The target is large ribosomal subunit protein uL16c from Euglena longa.

Target sequence: MLKPKKTKFHKYHRGKIKGKIYDNVNFGEFALQSLEFGWITSKQIEAIRKVITRYSKKGGKLWIRIFPDKPITFRPAETRMGSGKGNVEYWVAVIKPGKIICEISGIPNSISKYCLKIAGYKLPVKTKILYKN

Starting nanobody (VHH), numbered sequentially along the chain: QVQLVESGGGLAKPGGSLRLSCVATGTSFRIIAAGWYRQAPGKDRELVAEIFSDGSTDYADSVKGRFTISRDDAKNAVYLQMSDLKSEDTAVYYCNIAVLYLSGYSGDPGEYWGQGTRVTVSS

The predicted pose of the binder on its target:
Amino acid sequence: MLKPKKTKFHKYHRGKIKGKIYDNVNFGEFALQSLEFGWITSKQIEAIRKVITRYSKKGGKLWIRIFPDKPITFRPAETRMGSGKGNVEYWVAVIKPGKIICEISGIPNSISKYCLKIAGYKLPVKTKILYKN
Amino acid sequence: QVQLVESGGGLAKPGGSLRLSCVATGTSFRIIAAGWYRQAPGKDRELVAEIFSDGSTDYADSVKGRFTISRDDAKNAVYLQMSDLKSEDTAVYYCNIAVLYLSGYSGDPGEYWGQGTRVTVSS
């Protein structure tokens, strides 16, 4: 499961997401790009890795372009506690429209499109497939 | 191995219609993606239409509303219905099929190309 080994930030929830970003395919032949704002959990990132790895066993490469560096905390509901702090329950990548989520290479074109399509269905944001040609 | 048999090309007049067929044969497999590409003289091969196992389709802008891709899984066949043909549709058309093999294994992918079918649109 992809997550930071040490946090750059502890509990951080400020961050009104404004505007879209301009991002380019840098490494691969095909890419999956987000069309909207969202949070993508480390579990969801692992899900797309597993899908793509299944189809890339014979020389394909995968680049994950997002990192789940935002901790999401959970406050206990049942007790009146003095601390008020919650525990980190999971990690998310904060995504703006236009952000490339992942890139692949070394996989035949129609198979690349298929596996990225399936990977997109595992994400909570609308996506599209980009390719250099 | 999967083998592709293409048919349905030839000469047409502007405004006419042709139906391209691509039939895949071989050992137990499932078509996960299929498409038609074309290459006109002096140009790069371009996607014309594609269809995925979930039924979703994609078309080049130049053929939207004129061409329709479809599949028949019982026959392992993919079709391109070409209507309102124009001279700029003249090209060699290639079938492209991606499969998963089903032989007791959870699916190894394969991609296959047809040898090409010429379509000529001229008055």

All structures and effects on binding are a model's predictions, not measurements.

## Design 1

In the binder, E50->D + S53->I + S56->Q + P109->E alters CDR2 and CDR3. On the target, E50 forms a salt bridge with K113, S53 grazes Y114, S56 hydrogen-bonds to K117, and P109 rests on Y55 and I111.

The variant is predicted to hold the target far more loosely than the parent, here the starting design. No reliable pose emerges. The shorter aspartate may fall short of target K113, and E109 brings charge to a hydrophobic patch.

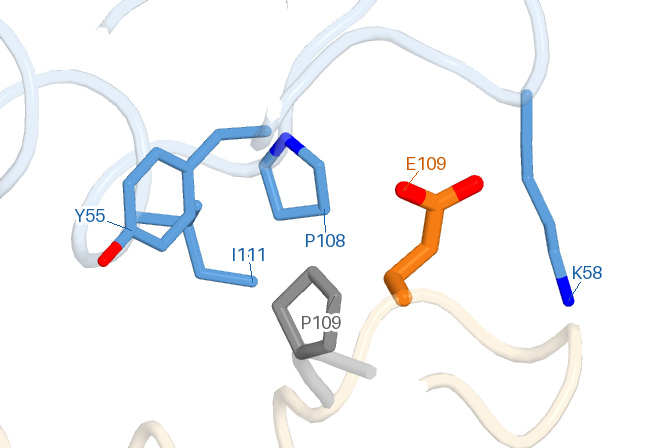
P109->E overlaid on the parent's pose, with the old side chain gray, the new one orange, and target Y55, K58, P108 and I111 blue. Only one of the repeated predictions is pictured each time, with dashes for its possible hydrogen bonds; some don't hold up in repeat predictions, and the text doesn't count them.

## Design 2

F52->V + S56->Q changes CDR2, where F52 lies against target K113, Y114 and K117, and S56 hydrogen-bonds to K117.

Predicted binding decreases sharply, and the complex is uncertain. Valine probably covers less of this helix face than a phenyl ring, although Q56 may share the blame.

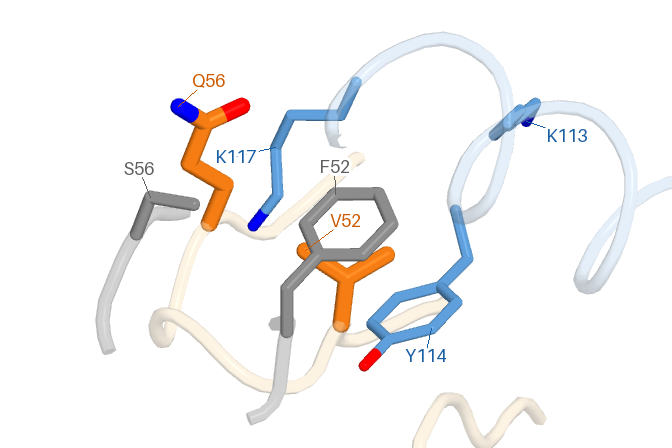
F52->V + S56->Q near target K113, Y114 and K117.

## Design 3

I32->D + A33->G + F52->I + S56->N spans CDR1 and CDR2. I32 contacts target Y114 and A33 brushes target S110, while F52 and S56 meet the same helix.

These edits badly hurt modelled binding, leaving no dependable pose. A carboxylate at 32 and the missing ring at 52 could both weaken hydrophobic packing around target Y114.

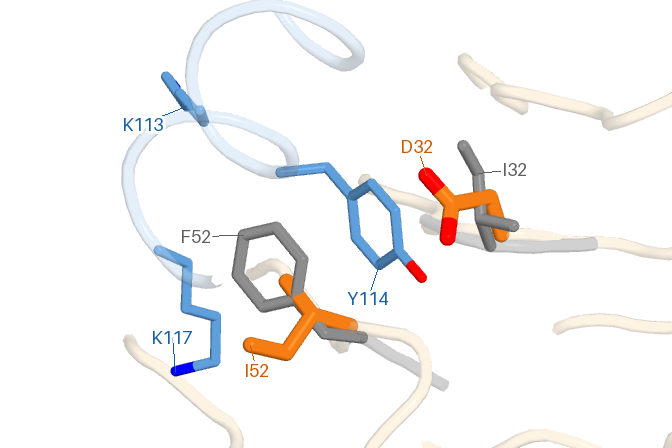
F52->I and I32->D overlaid on the parent's pose, near target K113, Y114 and K117.

## Design 4

G110->I + E111->T lies in CDR3. G110 skims target I111, while E111 touches target P108 and hydrogen-bonds to the side chain and backbone of target S110.

The variant is expected to bind much worse and cannot be placed confidently. Glutamate suits the start of a helix, where backbone NH groups are exposed, and threonine may be too short to substitute. Isoleucine may also restrict the loop.

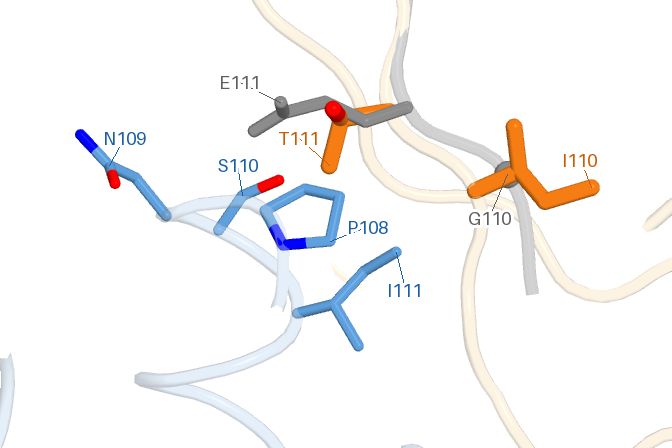
E111->T + G110->I overlaid on the parent's pose, near target P108, N109, S110 and I111.

## Design 5

F52->Y + D54->L + G110->S + E111->K revisits the ring at 52 and the CDR3 pair that meets target P108, S110 and I111. D54, in CDR2, forms a salt bridge with target K117 and a hydrogen bond with target Y121.

The result is a steep decline in predicted binding, with no trustworthy pose. Removing acids and adding lysine probably suits this lysine-rich surface poorly.

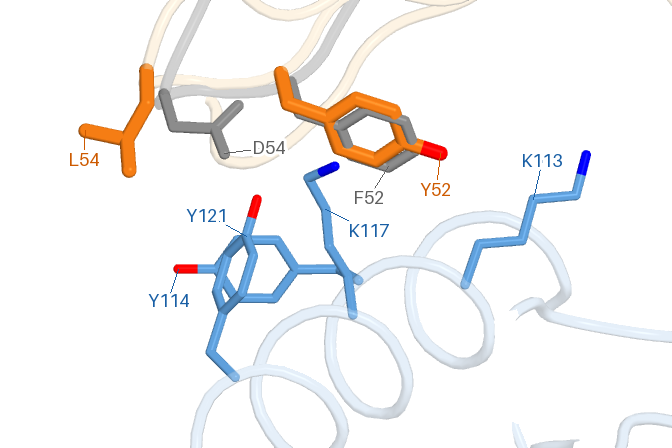
F52->Y and D54->L overlaid on the parent's pose, near target K113, Y114, K117 and Y121.

## Design 6

S53->R + P109->V replaces a CDR2 serine that grazes target Y114 and a CDR3 proline resting on target Y55 and I111.

The nanobody ends up a stronger predicted binder and becomes the parent. R53 packs against target Y114, and V109 adds target P108 to proline's contacts. Binder I32 gains target Y55 and I111, and A33 settles against target S110. Better nonpolar packing seems to outweigh the loss of F52's contact with target K117 and of hydrogen bonds from N96 to target S110 and from E111 to that residue's backbone.

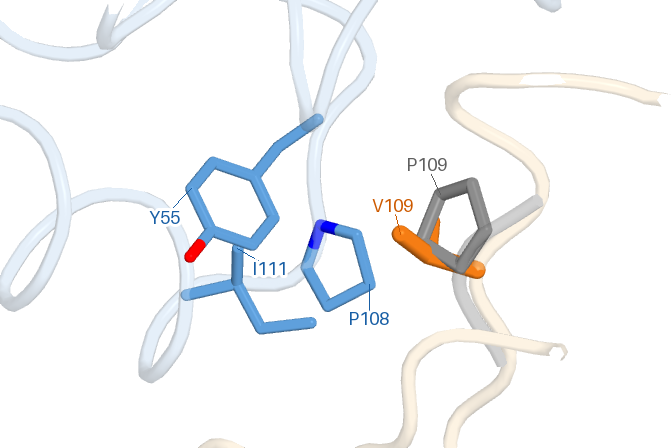
P109->V near target Y55, P108 and I111, with the old binder overlaid on the new pose.

## Design 7

F52->L + G107->E removes the ring touching target K113 and Y114, and a CDR3 glycine that makes a backbone-to-backbone hydrogen bond with target R54.

The modelled grip is far looser than the parent's, and the pose is unresolved. Leucine lacks a flat aromatic face, and a side chain at 107 may disturb the close backbone approach.

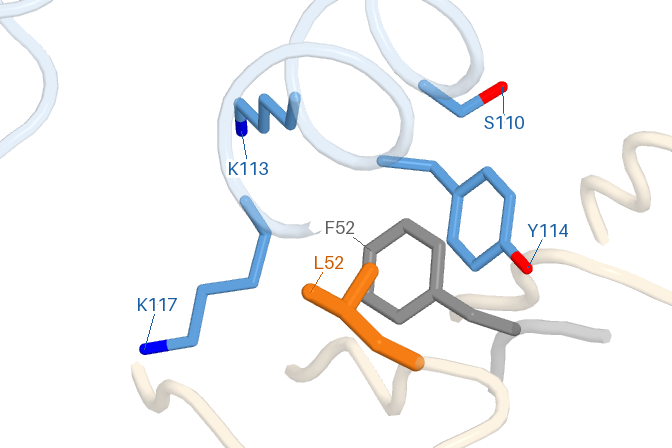
F52->L near target S110, K113, Y114 and K117.

## Design 8

A98->G + S106->D changes CDR3, where A98 contacts target I111 and S106 contacts K57 in a target loop.

Predicted binding increases, and both edits are carried forward. G98 only brushes target S110 and I111, D106 keeps the K57 contact, and binder D108 loses its packing against target K58. These contacts do not explain the gain, though added negative charge near lysines may help.

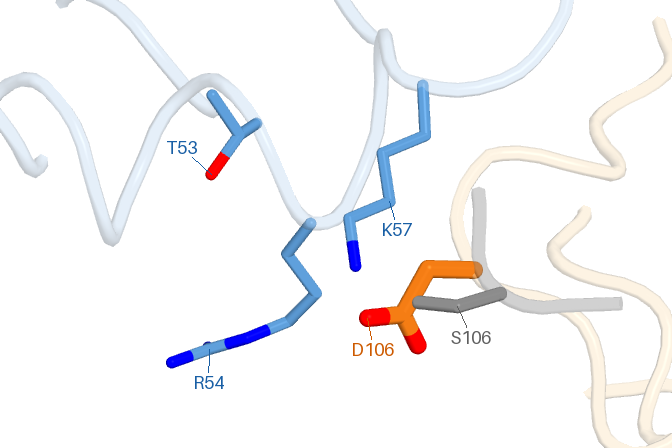
S106->D near target T53, R54 and K57.

## Design 9

I32->W + D54->S alters CDR1 and CDR2. In this parent, I32 sits against target Y55, I111 and Y114, and D54 against target Y114.

The pair greatly hurts computed binding and yields no reliable complex. Tryptophan may be too bulky for the space at 32, while serine gives up a favorable charge.

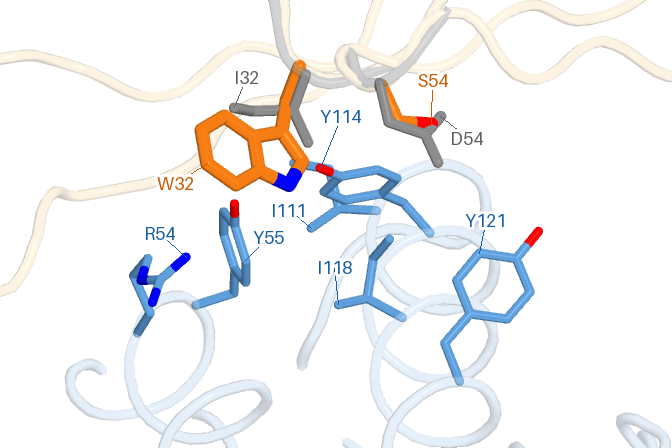
I32->W + D54->S overlaid on the parent's pose, near target Y55, I111, Y114 and Y121.

## Design 10

I32->F + F52->Y + R53->K + D106->L changes three residues touching target Y114, along with the aspartate beside target K57.

The variant is predicted to bind far worse, with no settled pose. As in design 9, an aromatic residue at 32 may crowd the site, but the other edits prevent a firm attribution.

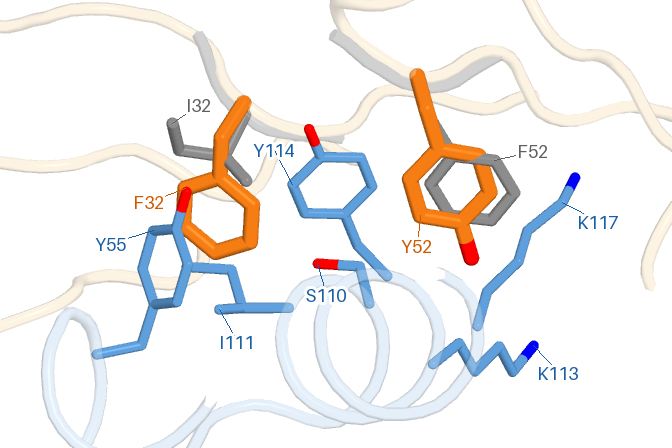
I32->F and F52->Y overlaid on the parent's pose, near target Y55, I111, K113, Y114 and K117.

## Design 11

I32->L + A33->L + D54->E + L100->Q touches all three CDRs. On the target, I32 contacts Y55, I111 and Y114, A33 contacts S110, D54 contacts Y114, and L100 skims R54 and Y55.

Predicted binding shows no real shift, so the parent stays. L33 adds target K113, but L32 keeps only Y114, E54 has no stable partner, and Q100 merely grazes Y55. New hydrogen bonds from binder Y37, G98 and E111 appear to offset contacts lost by F52, R53 and S56.

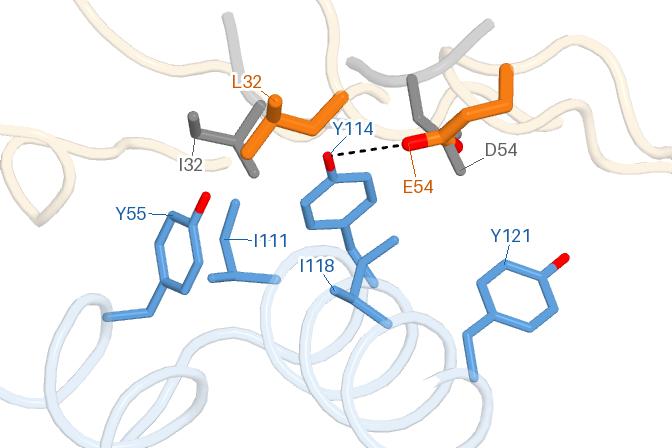
I32->L and D54->E near target Y55, I111, Y114, I118 and Y121.

## Design 12

F52->I + G107->Y replaces the ring against target K113, Y114 and K117, and the glycine bonded to the backbone of target R54.

This leaves a much weaker predicted binder. I52 loses target K113, Y107 packs on target R54 without the backbone bond, and S56 no longer bonds to target K117. As in design 7, either the ring or the glycine could be the critical loss.

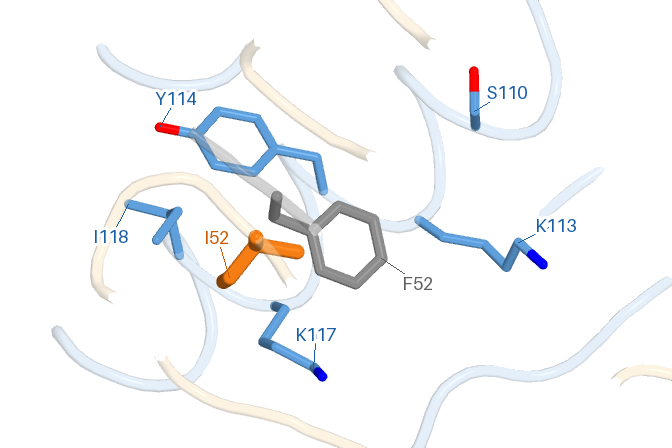
F52->I near target K113, Y114 and K117.

## Design 13

F52->W + R53->L + D54->N + L100->K changes the CDR2 stretch around target Y114 and a CDR3 leucine skimming target R54 and Y55.

The variant is modelled to hold on more loosely than the parent. W52 and L53 preserve their predecessors' contacts and K100 packs on target Y55, but N54 touches the helix only lightly. Binder D108 loses a salt bridge to target K58, and S56 its bond to target K117. Tryptophan may replace phenylalanine reasonably well, with the cost lying in these polar losses.

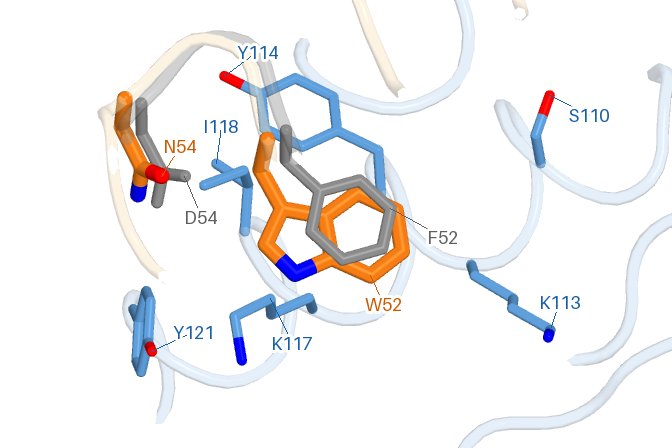
F52->W and D54->N near target K113, Y114, K117, I118 and Y121.

## Design 14

I32->L + D54->E + L100->T + S103->D repeats two edits of design 11. On the target, I32 contacts Y55, I111 and Y114, D54 contacts Y114, and L100 skims R54 and Y55. S103, in CDR3, has no stable partner.

Predicted binding increases, making this the parent. L32 keeps isoleucine's contacts, while the longer E54 reaches target I118 and Y121 and hydrogen-bonds to Y121. E111 regains its bond to the target S110 backbone, S56 loses its bond to target K117, and T100 and D103 make no lasting contact. E54's reach plausibly helps, but its absence in design 11 suggests that it depends on context, perhaps on a small residue at 33.

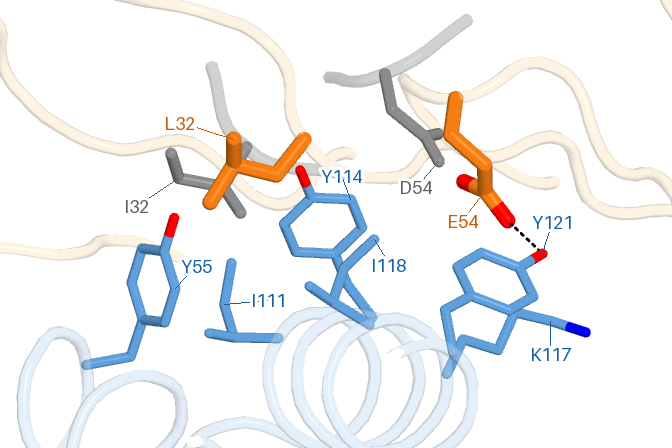
I32->L and D54->E near target Y55, I111, Y114, I118 and Y121.

## Design 15

L32->I + I97->Y + G98->H + E111->M reverts the CDR1 residue against target Y55, I111 and Y114, and alters CDR3. I97 and G98 brush target S110, to which E111 hydrogen-bonds.

The edits severely hurt predicted binding and leave the pose uncertain. Isoleucine was tolerated at 32 earlier, so likelier causes are the added bulk at 97 and 98 and methionine's inability to replace glutamate's hydrogen bonds.

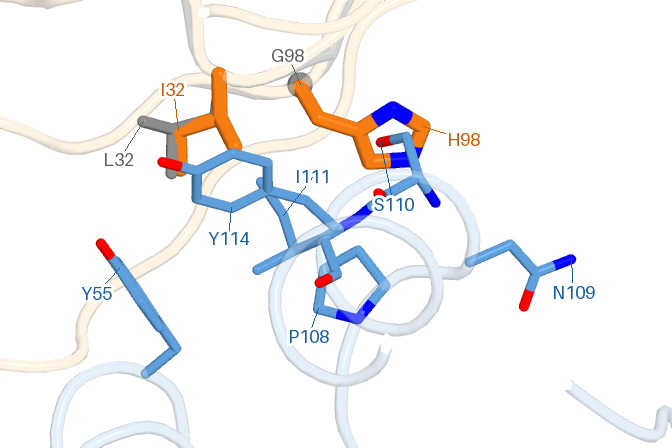
L32->I and G98->H overlaid on the parent's pose, near target Y55, S110, I111 and Y114.

## Design 16

F52->P + R53->H + E54->M + D106->V replaces the CDR2 residues lining the target helix from K113 to Y121, and the aspartate beside target K57.

The variant is expected to bind much worse. H53 keeps target Y114, but P52 loses target K113, M54 loses target Y121, and V106 makes only glancing contact. G107's backbone bond to target R54 also disappears. Both CDR2 and CDR3 probably lose their hold.

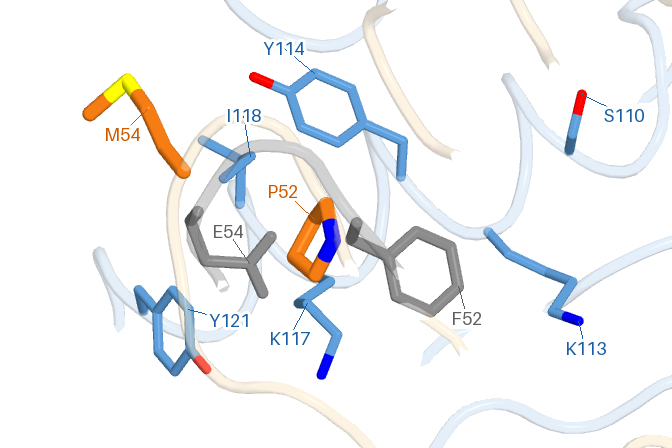
F52->P and E54->M near target K113, Y114, K117, I118 and Y121.

## Design 17

L32->M + V109->F changes the CDR1 leucine on target Y55, I111 and Y114, and the CDR3 valine, which here touches target P108 and I111.

The result is a large decline in predicted binding. F109 gains target Y55 while M32 loses it. This exchange hardly explains so large a drop, though the ring may crowd the patch that both residues share.

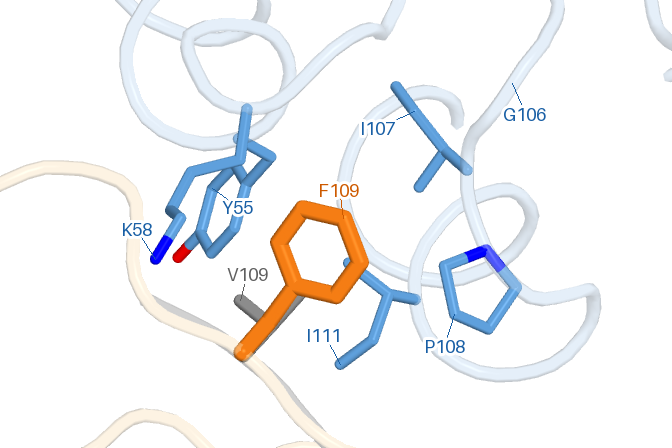
V109->F near target Y55, K58, P108 and I111.

## What the target wants

Design 14 is the best overall and is predicted to bind far better than the start, with a confident interface. It carries I32->L + S53->R + D54->E + A98->G + L100->T + S103->D + S106->D + P109->V.

Final sequence: QVQLVESGGGLAKPGGSLRLSCVATGTSFRILAAGWYRQAPGKDRELVAEIFREGSTDYADSVKGRFTISRDDAKNAVYLQMSDLKSEDTAVYYCNIGVTYLDGYDGDVGEYWGQGTRVTVSS

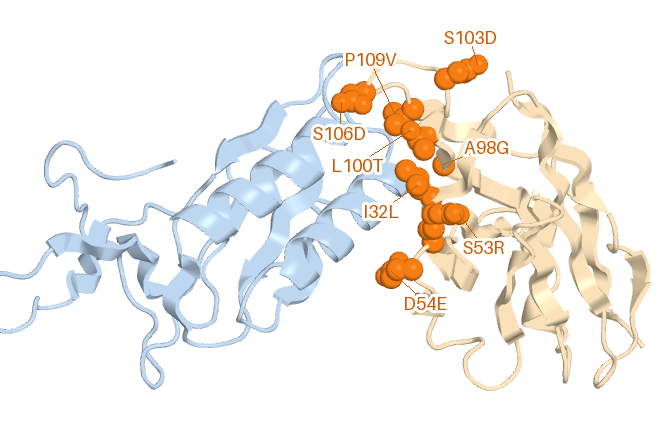
The final complex, with the target pale blue, the binder pale orange, and side chains that differ from the start as orange spheres.

The predictions favor compact aliphatic side chains on the hydrophobic patch around target I111: leucine or isoleucine at binder position 32 and valine at 109. Along the target helix, they favor phenylalanine at 52 against K113, Y114 and K117, and arginine at 53 against Y114.

Acids complement the surrounding surface. Binder E50, D58 and D108 form salt bridges with target K113, K117 and K58, respectively, and D106 lies against target K57. E54 hydrogen-bonds to target Y121 and E111 to target S110, while G107 bonds to the backbone of target R54.

The predictions disfavor aromatic or charged residues at binder positions 32 and 109, loss of the ring at 52, side chains at 107, and loss of the acids at 54, 106 and 111. Because every design combines edits, each single-position preference remains an inference.